User: The target is a GST N-terminal domain-containing protein from Betaproteobacteria.

Target sequence: MYTLYGTTGSGAAVVAAALAVIGAQYRNVDASSWDEGPGRDELARINPLVQIPTLILPEGTVMSESGAILIELGLRHPESGLLPQEPAARARVIRGLVYLGANNYAATGINDYPERWCDAATEDDIARIRKGTQARAGWLWDVFADTFFHPTPAEPWLGGAQLNALDIMAAILSKWTGARKHLAQSRPDFLALMLKIEKTGVMAEIQARYWPPEGPPDLA

Starting minibinder: MKNFLSKEEMREIAEEVFREEYIQDKGWKEYKRSPEESKEIEEIVEKYMKEKEEYLKEEEEKK

A model of the two together, with the target as the first chain:
Amino acid sequence: MYTLYGTTGSGAAVVAAALAVIGAQYRNVDASSWDEGPGRDELARINPLVQIPTLILPEGTVMSESGAILIELGLRHPESGLLPQEPAARARVIRGLVYLGANNYAATGINDYPERWCDAATEDDIARIRKGTQARAGWLWDVFADTFFHPTPAEPWLGGAQLNALDIMAAILSKWTGARKHLAQSRPDFLALMLKIEKTGVMAEIQARYWPPEGPPDLA
Amino acid sequence: MKNFLSKEEMREIAEEVFREEYIQDKGWKEYKRSPEESKEIEEIVEKYMKEKEEYLKEEEEKK
Repeated sequence: MYTLYGTTGSGAAVVAAALAVIGAQYRNVDASSWDEGPGRDELARINPLVQIPTLILPEGTVMSESGAILIELGLRHPESGLLPQEPAARARVIRGLVYLGANNYAATGINDYPERWCDAATEDDIARIRKGTQARAGWLWDVFADTFFHPTPAEPWLGGAQLNALDIMAAILSKWTGARKHLAQSRPDFLALMLKIEKTGVMAEIQARYWPPEGPPDLA
Repeated sequence: MKNFLSKEEMREIAEEVFREEYIQDKGWKEYKRSPEESKEIEEIVEKYMKEKEEYLKEEEEKK
């Protein structure tokens, strides 16, 4: 039995999607670093960064970092197709997952919390950091698309013939830091794939749960 | 052979992206696309169509 720490509208959706693909049962703990509550208190005891997603594996091992979690789940469930079993294809997917975590997800963190990256930041400093970060994120998405998006009729997904961990992580992360508006301009065919993934199979269910269409009237 | 989106398909994608970003920022309330957003969407669509035309012209010249 897995235990997932996360909340709606968050990167926990990446792990929830992966758990759905492998058919794993899991306990949901509603937690984030930005909302107080018993879930956050529980999370802080096992992950000092208080970051989501955090996943407890069935034996009690604690994991964090979306890319690392997806890799481990794919290794534990090779039949799921979450990771390719063929070594070269697997290496490509692992590279892409780490790329997204180290570059695009990191940029989202800077965009969301620019004050952590500038001592005594003024509002003008924050605006400049956000502007630079969004431009960098756009470039990182362009390079990601150029590196990993080479569709053929037989291999239409980032994962190749089957939608896999790379598709899941890319589609969800592309929601943030202005990525989709940028990609509509710069790499529109790649954006079309991101939206197609979002509407496919278990991803559609994750979308409805994590970003419900009837969302709260005032999301301040 | 590269498959291209139609102009209408590209517009639908751009419109969906702008609507989705609005919902994430402001919530589910009645979305009304601003004149500025409409201009941005059309610029995205026209850029795509121009790039599609240039690609198809280059492929024809290779024959």

All structures and binding outcomes here are computed, not measured.

Binder Ile13 rests against target Leu191, Ala192 and Leu195, while binder Ile23 makes no steady contact. After Ile13→Val/Ile23→Val, how well does it bind?

Expert: Probably far less well. No reliable bound structure emerges. A shorter side chain at 13 may cover that hydrophobic patch poorly. The starting design remains the parent, on which variants are built.

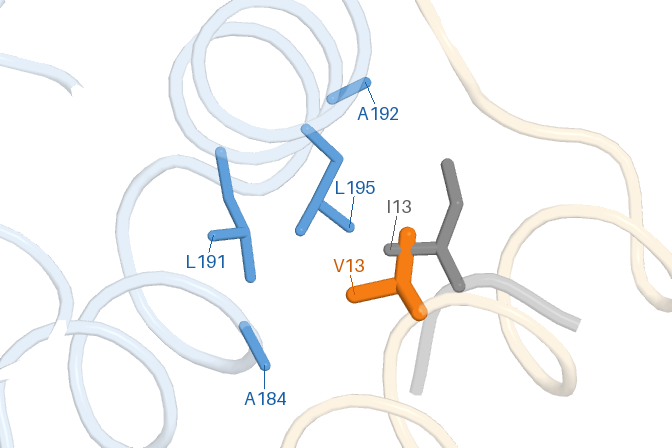
Ile13→Val near target Leu191, Ala192 and Leu195, with the old side chain gray, the new orange and target residues blue. Dashes in these pictures mark polar contacts in a single prediction; only those that persist from model to model count as bonds in the text.

User: Gln24 grazes target Lys175, Trp176 and Trp211, and Glu37 has no stable partner. Would Gln24→Met/Glu37→Arg tighten or loosen the grip?

Expert: Loosen it greatly, the predictions say. The binder's placement becomes uncertain, and such sparse original contacts don't explain why.

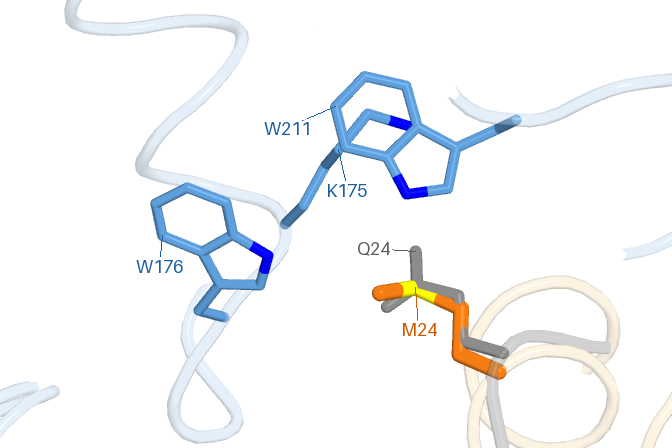
Gln24→Met near target Lys175, Trp176 and Trp211.

User: Could Val17→Tyr/Trp28→Leu/Lys29→Gln weaken the interaction? Val17 meets target Arg180, Lys181 and Leu191. Trp28 lies along target Glu214, Gly215 and Pro216, hydrogen-bonding to Gly215's backbone. Lys29 has no lasting contact.

Expert: Yes, it likely does. The binder sits differently, with Tyr17 against target Gly178 and Lys181, and neither Leu28 nor Gln29 engaged. Tyrosine may be too bulky for valine's place, though the lost loop contacts could also matter.

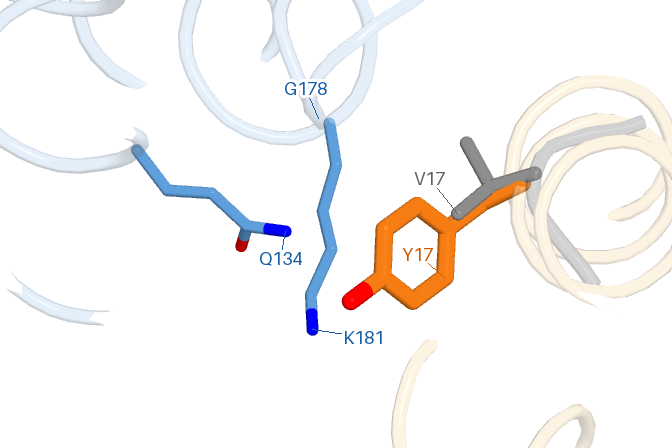
Val17→Tyr near target Gln134, Gly178 and Lys181, with the old binder laid onto the new pose.

User: Phe18 leans on target Lys181, while Gly27 has no steady partner. How well does Phe18→Tyr/Gly27→Met bind?

Expert: Probably much less well, with no dependable pose. The binder's loop may need glycine's flexibility, but the two effects can't be separated.

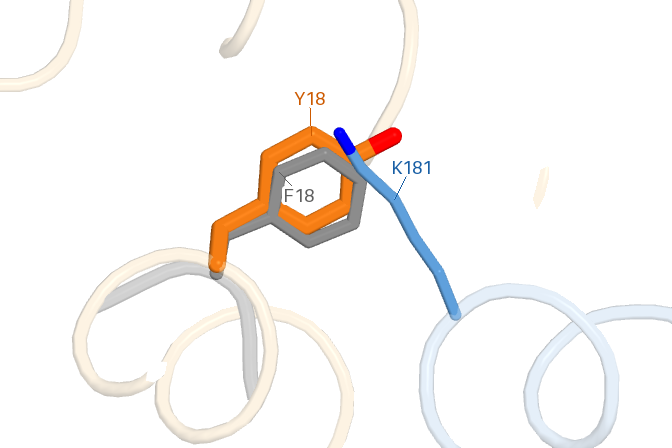
Phe18→Tyr beside target Lys181.

User: Glu20 forms salt bridges with target Lys175 and Arg180, and Glu21 with target Lys181. Would Glu20→Leu/Glu21→Tyr tighten or loosen the grip?

Expert: Likely loosen it. No convincing complex is predicted, plausibly because neutral side chains cannot pair with these positive charges.

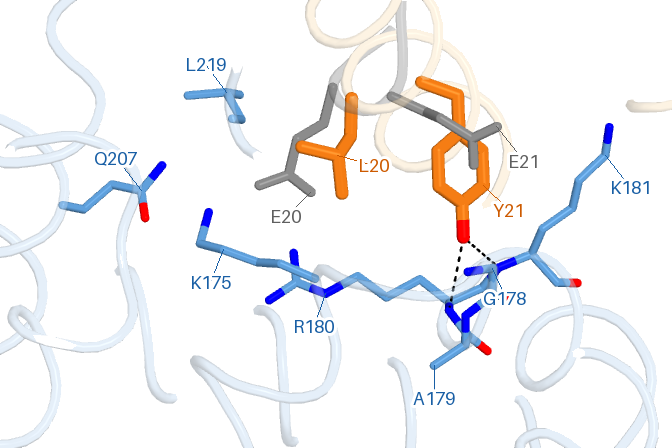
Glu20→Leu/Glu21→Tyr near target Lys175, Arg180 and Lys181.

User: Could Ile13→Met/Phe18→Tyr weaken binding? Ile13 covers target Leu191, Ala192 and Leu195, and Phe18 touches target Lys181.

Expert: Unlikely; it should strengthen it, and this variant becomes the parent. Both positions keep their contacts, and Met13 also reaches target Pro188. Flexible methionine may fit the hydrophobic patch better, though Tyr18 could contribute.

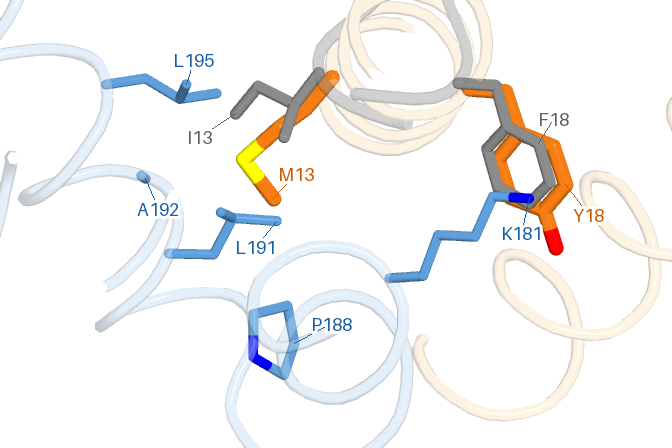
Ile13→Met/Phe18→Tyr with target Lys181, Pro188, Leu191, Ala192 and Leu195.

User: Met13 now occupies that patch, and Glu16 pairs with target Lys199. How is binding after Met13→Arg/Glu16→Asn?

Expert: Probably far weaker. The binder cannot be placed reliably. Arginine would bring charge onto a nonpolar surface, while asparagine would give up a salt bridge.

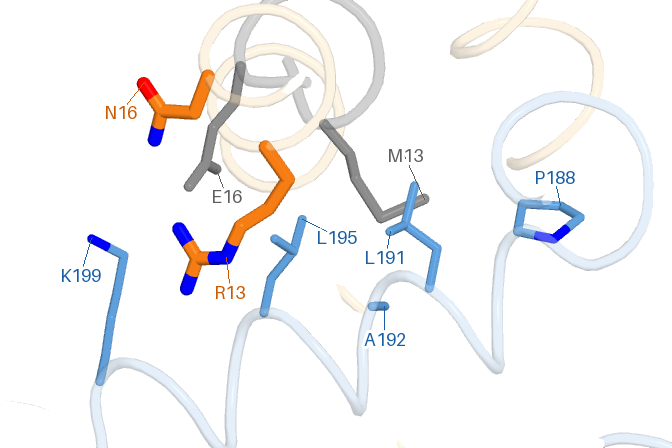
Met13→Arg/Glu16→Asn near target Pro188, Leu191, Leu195 and Lys199.

User: Lys2 brushes target Asp189, and Ile44 sits against target Ala184 and Gln185. Would Lys2→Glu/Ile44→Thr tighten or loosen the hold?

Expert: It should loosen it sharply. Glu2 is disengaged, while Thr44 keeps both contacts and adds a hydrogen bond to target Gln185. Repulsion from Asp189 or reduced hydrophobic burial may outweigh that bond.

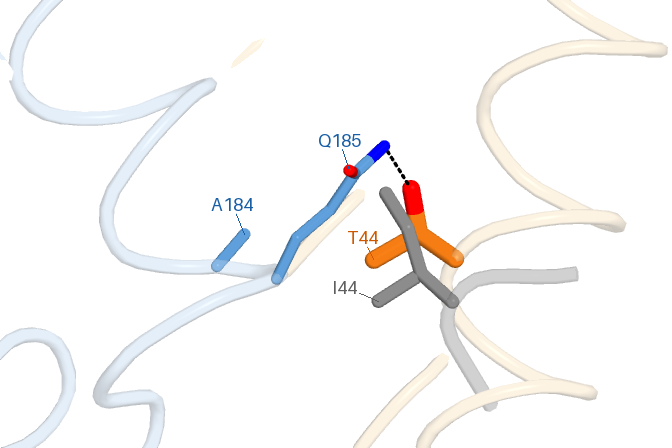
Ile44→Thr beside target Ala184 and Gln185.

User: Could Met13→Trp/Glu30→Arg/Arg33→Ala weaken the interaction? Of these, only Met13 steadily touches the target, at the hydrophobic patch.

Expert: Yes, likely by a lot. No clear binding arrangement emerges. Tryptophan may be too large there, although the loop's altered charges could also hurt.

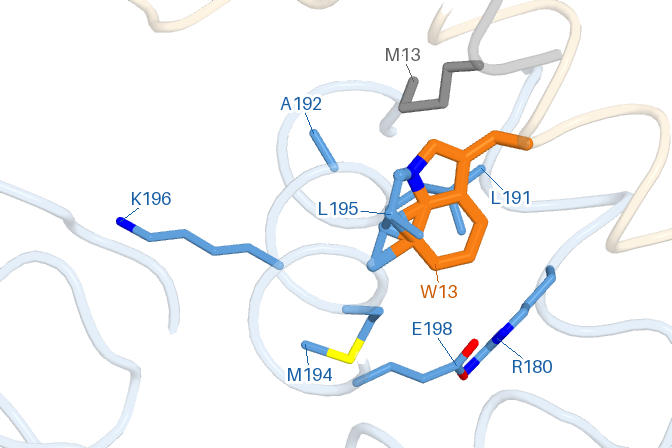
Met13→Trp near target Leu191, Ala192, Met194 and Leu195.

User: Glu21 packs against target Lys181 and forms a salt bridge with it. In this parent, Trp28 has no stable contact. How well does Glu21→Asp/Trp28→Pro bind?

Expert: Probably better than before, so both substitutions carry forward. Asp21 keeps the packing and the bridge, and Pro28 meets target Glu214. Proline may steady the binder's loop, or the shorter acid may fit better.

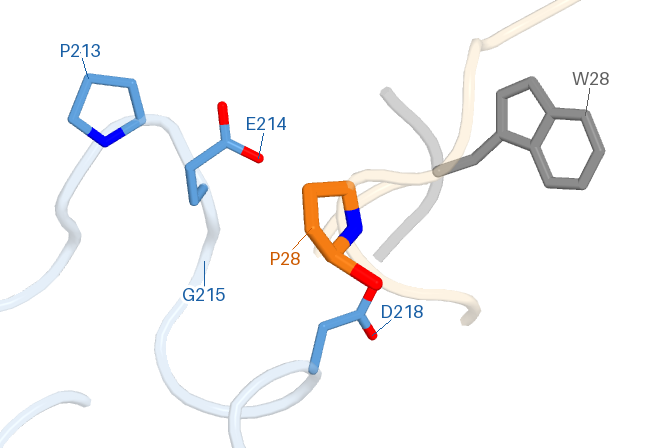
Trp28→Pro near target Pro213, Glu214, Gly215 and Asp218.

User: Leu5 skims target Asp189, while Lys47 rests on target Gln185 and hydrogen-bonds to its backbone. Would Leu5→Val/Lys47→Asp tighten or loosen the grip?

Expert: Probably loosen it considerably. Neither new residue holds a contact, and binder Met13 loses target Pro188. Aspartate cannot donate lysine's hydrogen bond, which may be part of the cost.

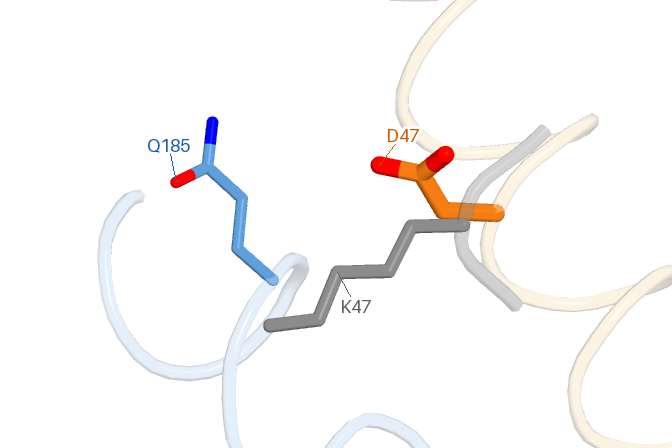
Lys47→Asp beside target Gln185.

User: Could Lys2→Arg/Glu15→His/Glu46→Asp weaken binding? Lys2 now forms a salt bridge with target Asp189; the other two lack steady contacts.

Expert: Unlikely; it should stay similar, and the parent stands. Arg2 keeps the bridge, while His15 and Asp46 remain unengaged. Either positive side chain seems to serve at position 2.

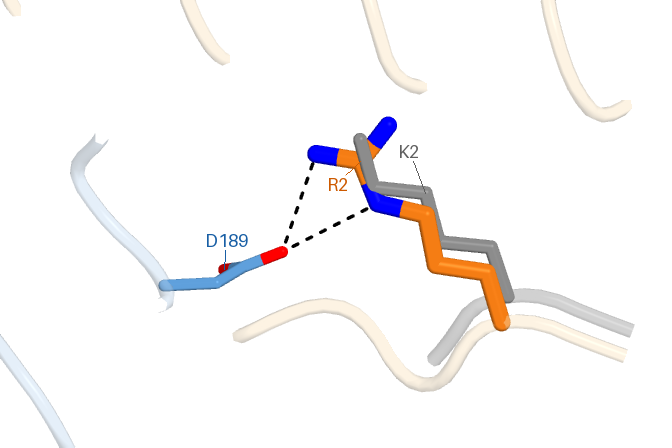
Lys2→Arg beside target Asp189.

User: Met13 covers the hydrophobic patch, Glu20 pairs with target Lys175 and Arg180, and Pro28 touches target Glu214. After Met13→Leu/Glu20→Met/Pro28→Tyr, how is binding?

Expert: Probably much weaker. Leu13 misses target Pro188, Met20 loses the salt bridges, and binder Tyr48 loses its hydrogen bond to target Asp189. Tyr28 lies along target Pro213 to Gly215 and hydrogen-bonds to Pro212's backbone, but that apparently cannot compensate.

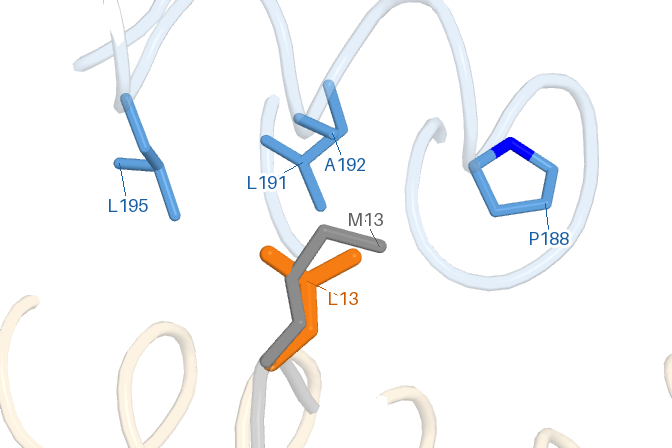
Met13→Leu with target Pro188, Leu191, Ala192 and Leu195.

User: Would Lys2→Arg/Leu5→Met/Ser6→Thr tighten or loosen the hold? Lys2 pairs with target Asp189, Leu5 only grazes it, and Ser6 has no steady partner.

Expert: Likely tighten it, making this the parent. Arg2 keeps the bridge, Met5 reaches target Ala192, and Thr6 stays unengaged. Binder Pro28 also gains target Gly215. Since Arg2 appeared earlier without a gain, Met5's packing is a plausible cause, though it isn't isolated.

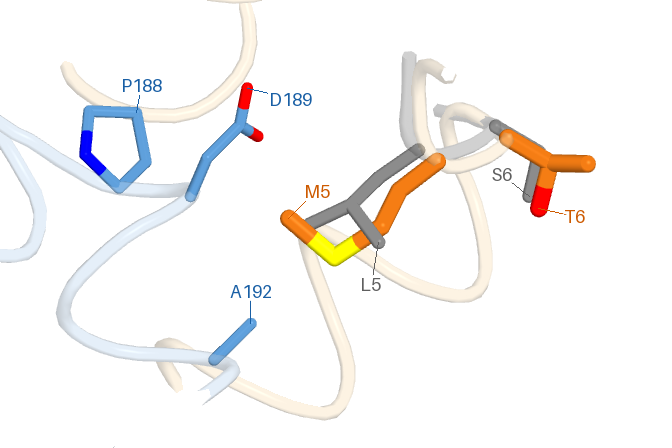
Leu5→Met/Ser6→Thr near target Pro188, Asp189 and Ala192.

User: Pro35 and Val45, in the binder's second helix, have no lasting target contacts. Could Pro35→Glu/Val45→Ile weaken the interaction?

Expert: Unlikely; it should stay about the same, presumably because neither replacement engages the target either. The parent is kept.

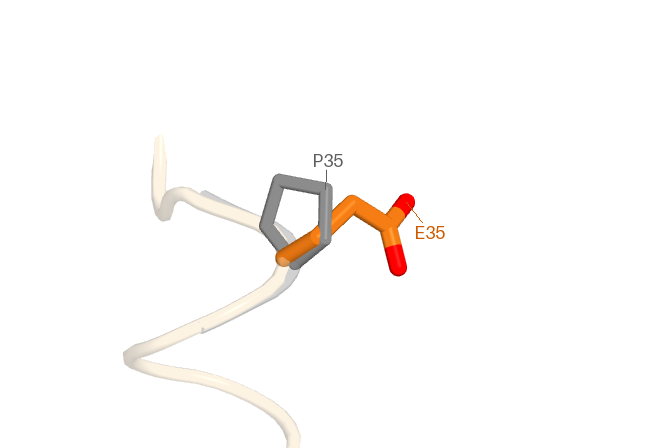
Pro35→Glu, with no target residue close enough to draw.

User: Binder Arg33, in the loop, and Lys39 and Glu53, in the second helix, also lack steady contacts. How well does Arg33→Ala/Lys39→Arg/Glu53→Arg bind?

Expert: Probably about as well as the parent, which stays. The new residues make no stable contacts, and binder Pro28 loses target Gly215, suggesting that contact matters little.

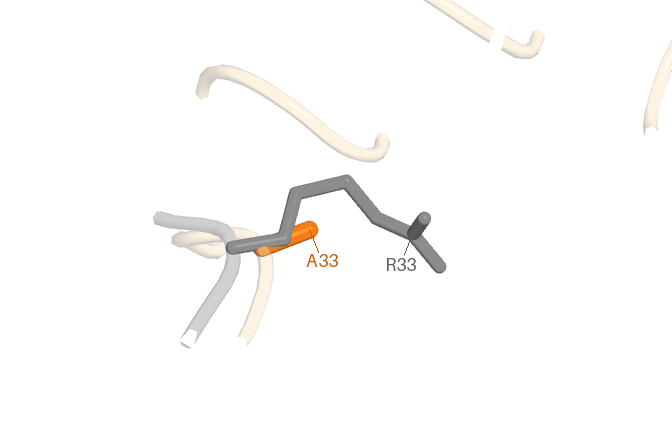
Arg33→Ala, with no target residue close enough to draw.

User: Which design is best overall, and what does this target want?

Expert: The best carries Lys2→Arg/Leu5→Met/Ser6→Thr/Ile13→Met/Phe18→Tyr/Glu21→Asp/Trp28→Pro. It is predicted to bind far better than the start, with a confidently modelled interface.

Final sequence: MRNFMTKEEMREMAEEVYREDYIQDKGPKEYKRSPEESKEIEEIVEKYMKEKEEYLKEEEEKK

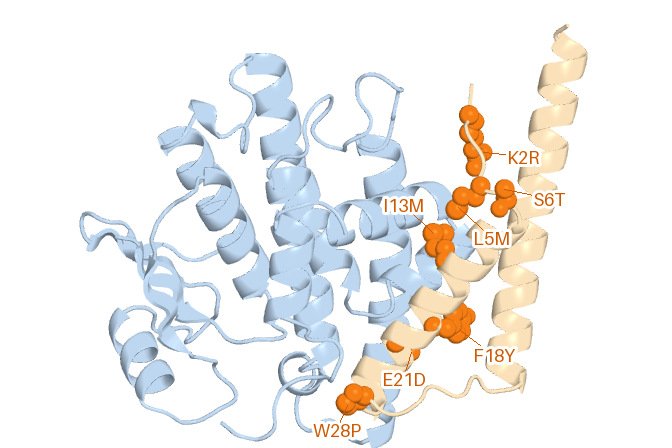
The final complex, with the target pale blue, the binder pale orange and side chains that differ from the start as orange spheres.

The predictions favor flexible hydrophobic side chains over target Pro188, Leu191, Ala192 and Leu195, supplied by binder Met5, Met10 and Met13. Around target Arg180 and Lys181, they favor the binder's compact Val17, aromatic Tyr18 and acids at 20 and 21. At the edges, binder Glu16 pairs with target Lys199, a positive residue at 2 pairs with target Asp189, and binder Pro28 rests on the target's Glu214 loop. From the binder's second helix, Ile44 and Lys47 hold target Gln185, while Tyr48 meets target Pro188 and Asp189.

They disfavor variants with small, charged or very bulky residues at 13, tyrosine at 17, methionine at 27, neutral residues at 20 and 21, or acids at 2 and 47. Because substitutions came in groups, each preference is an inference. New contacts appear to help when the existing hydrophobic packing and charge pairs survive.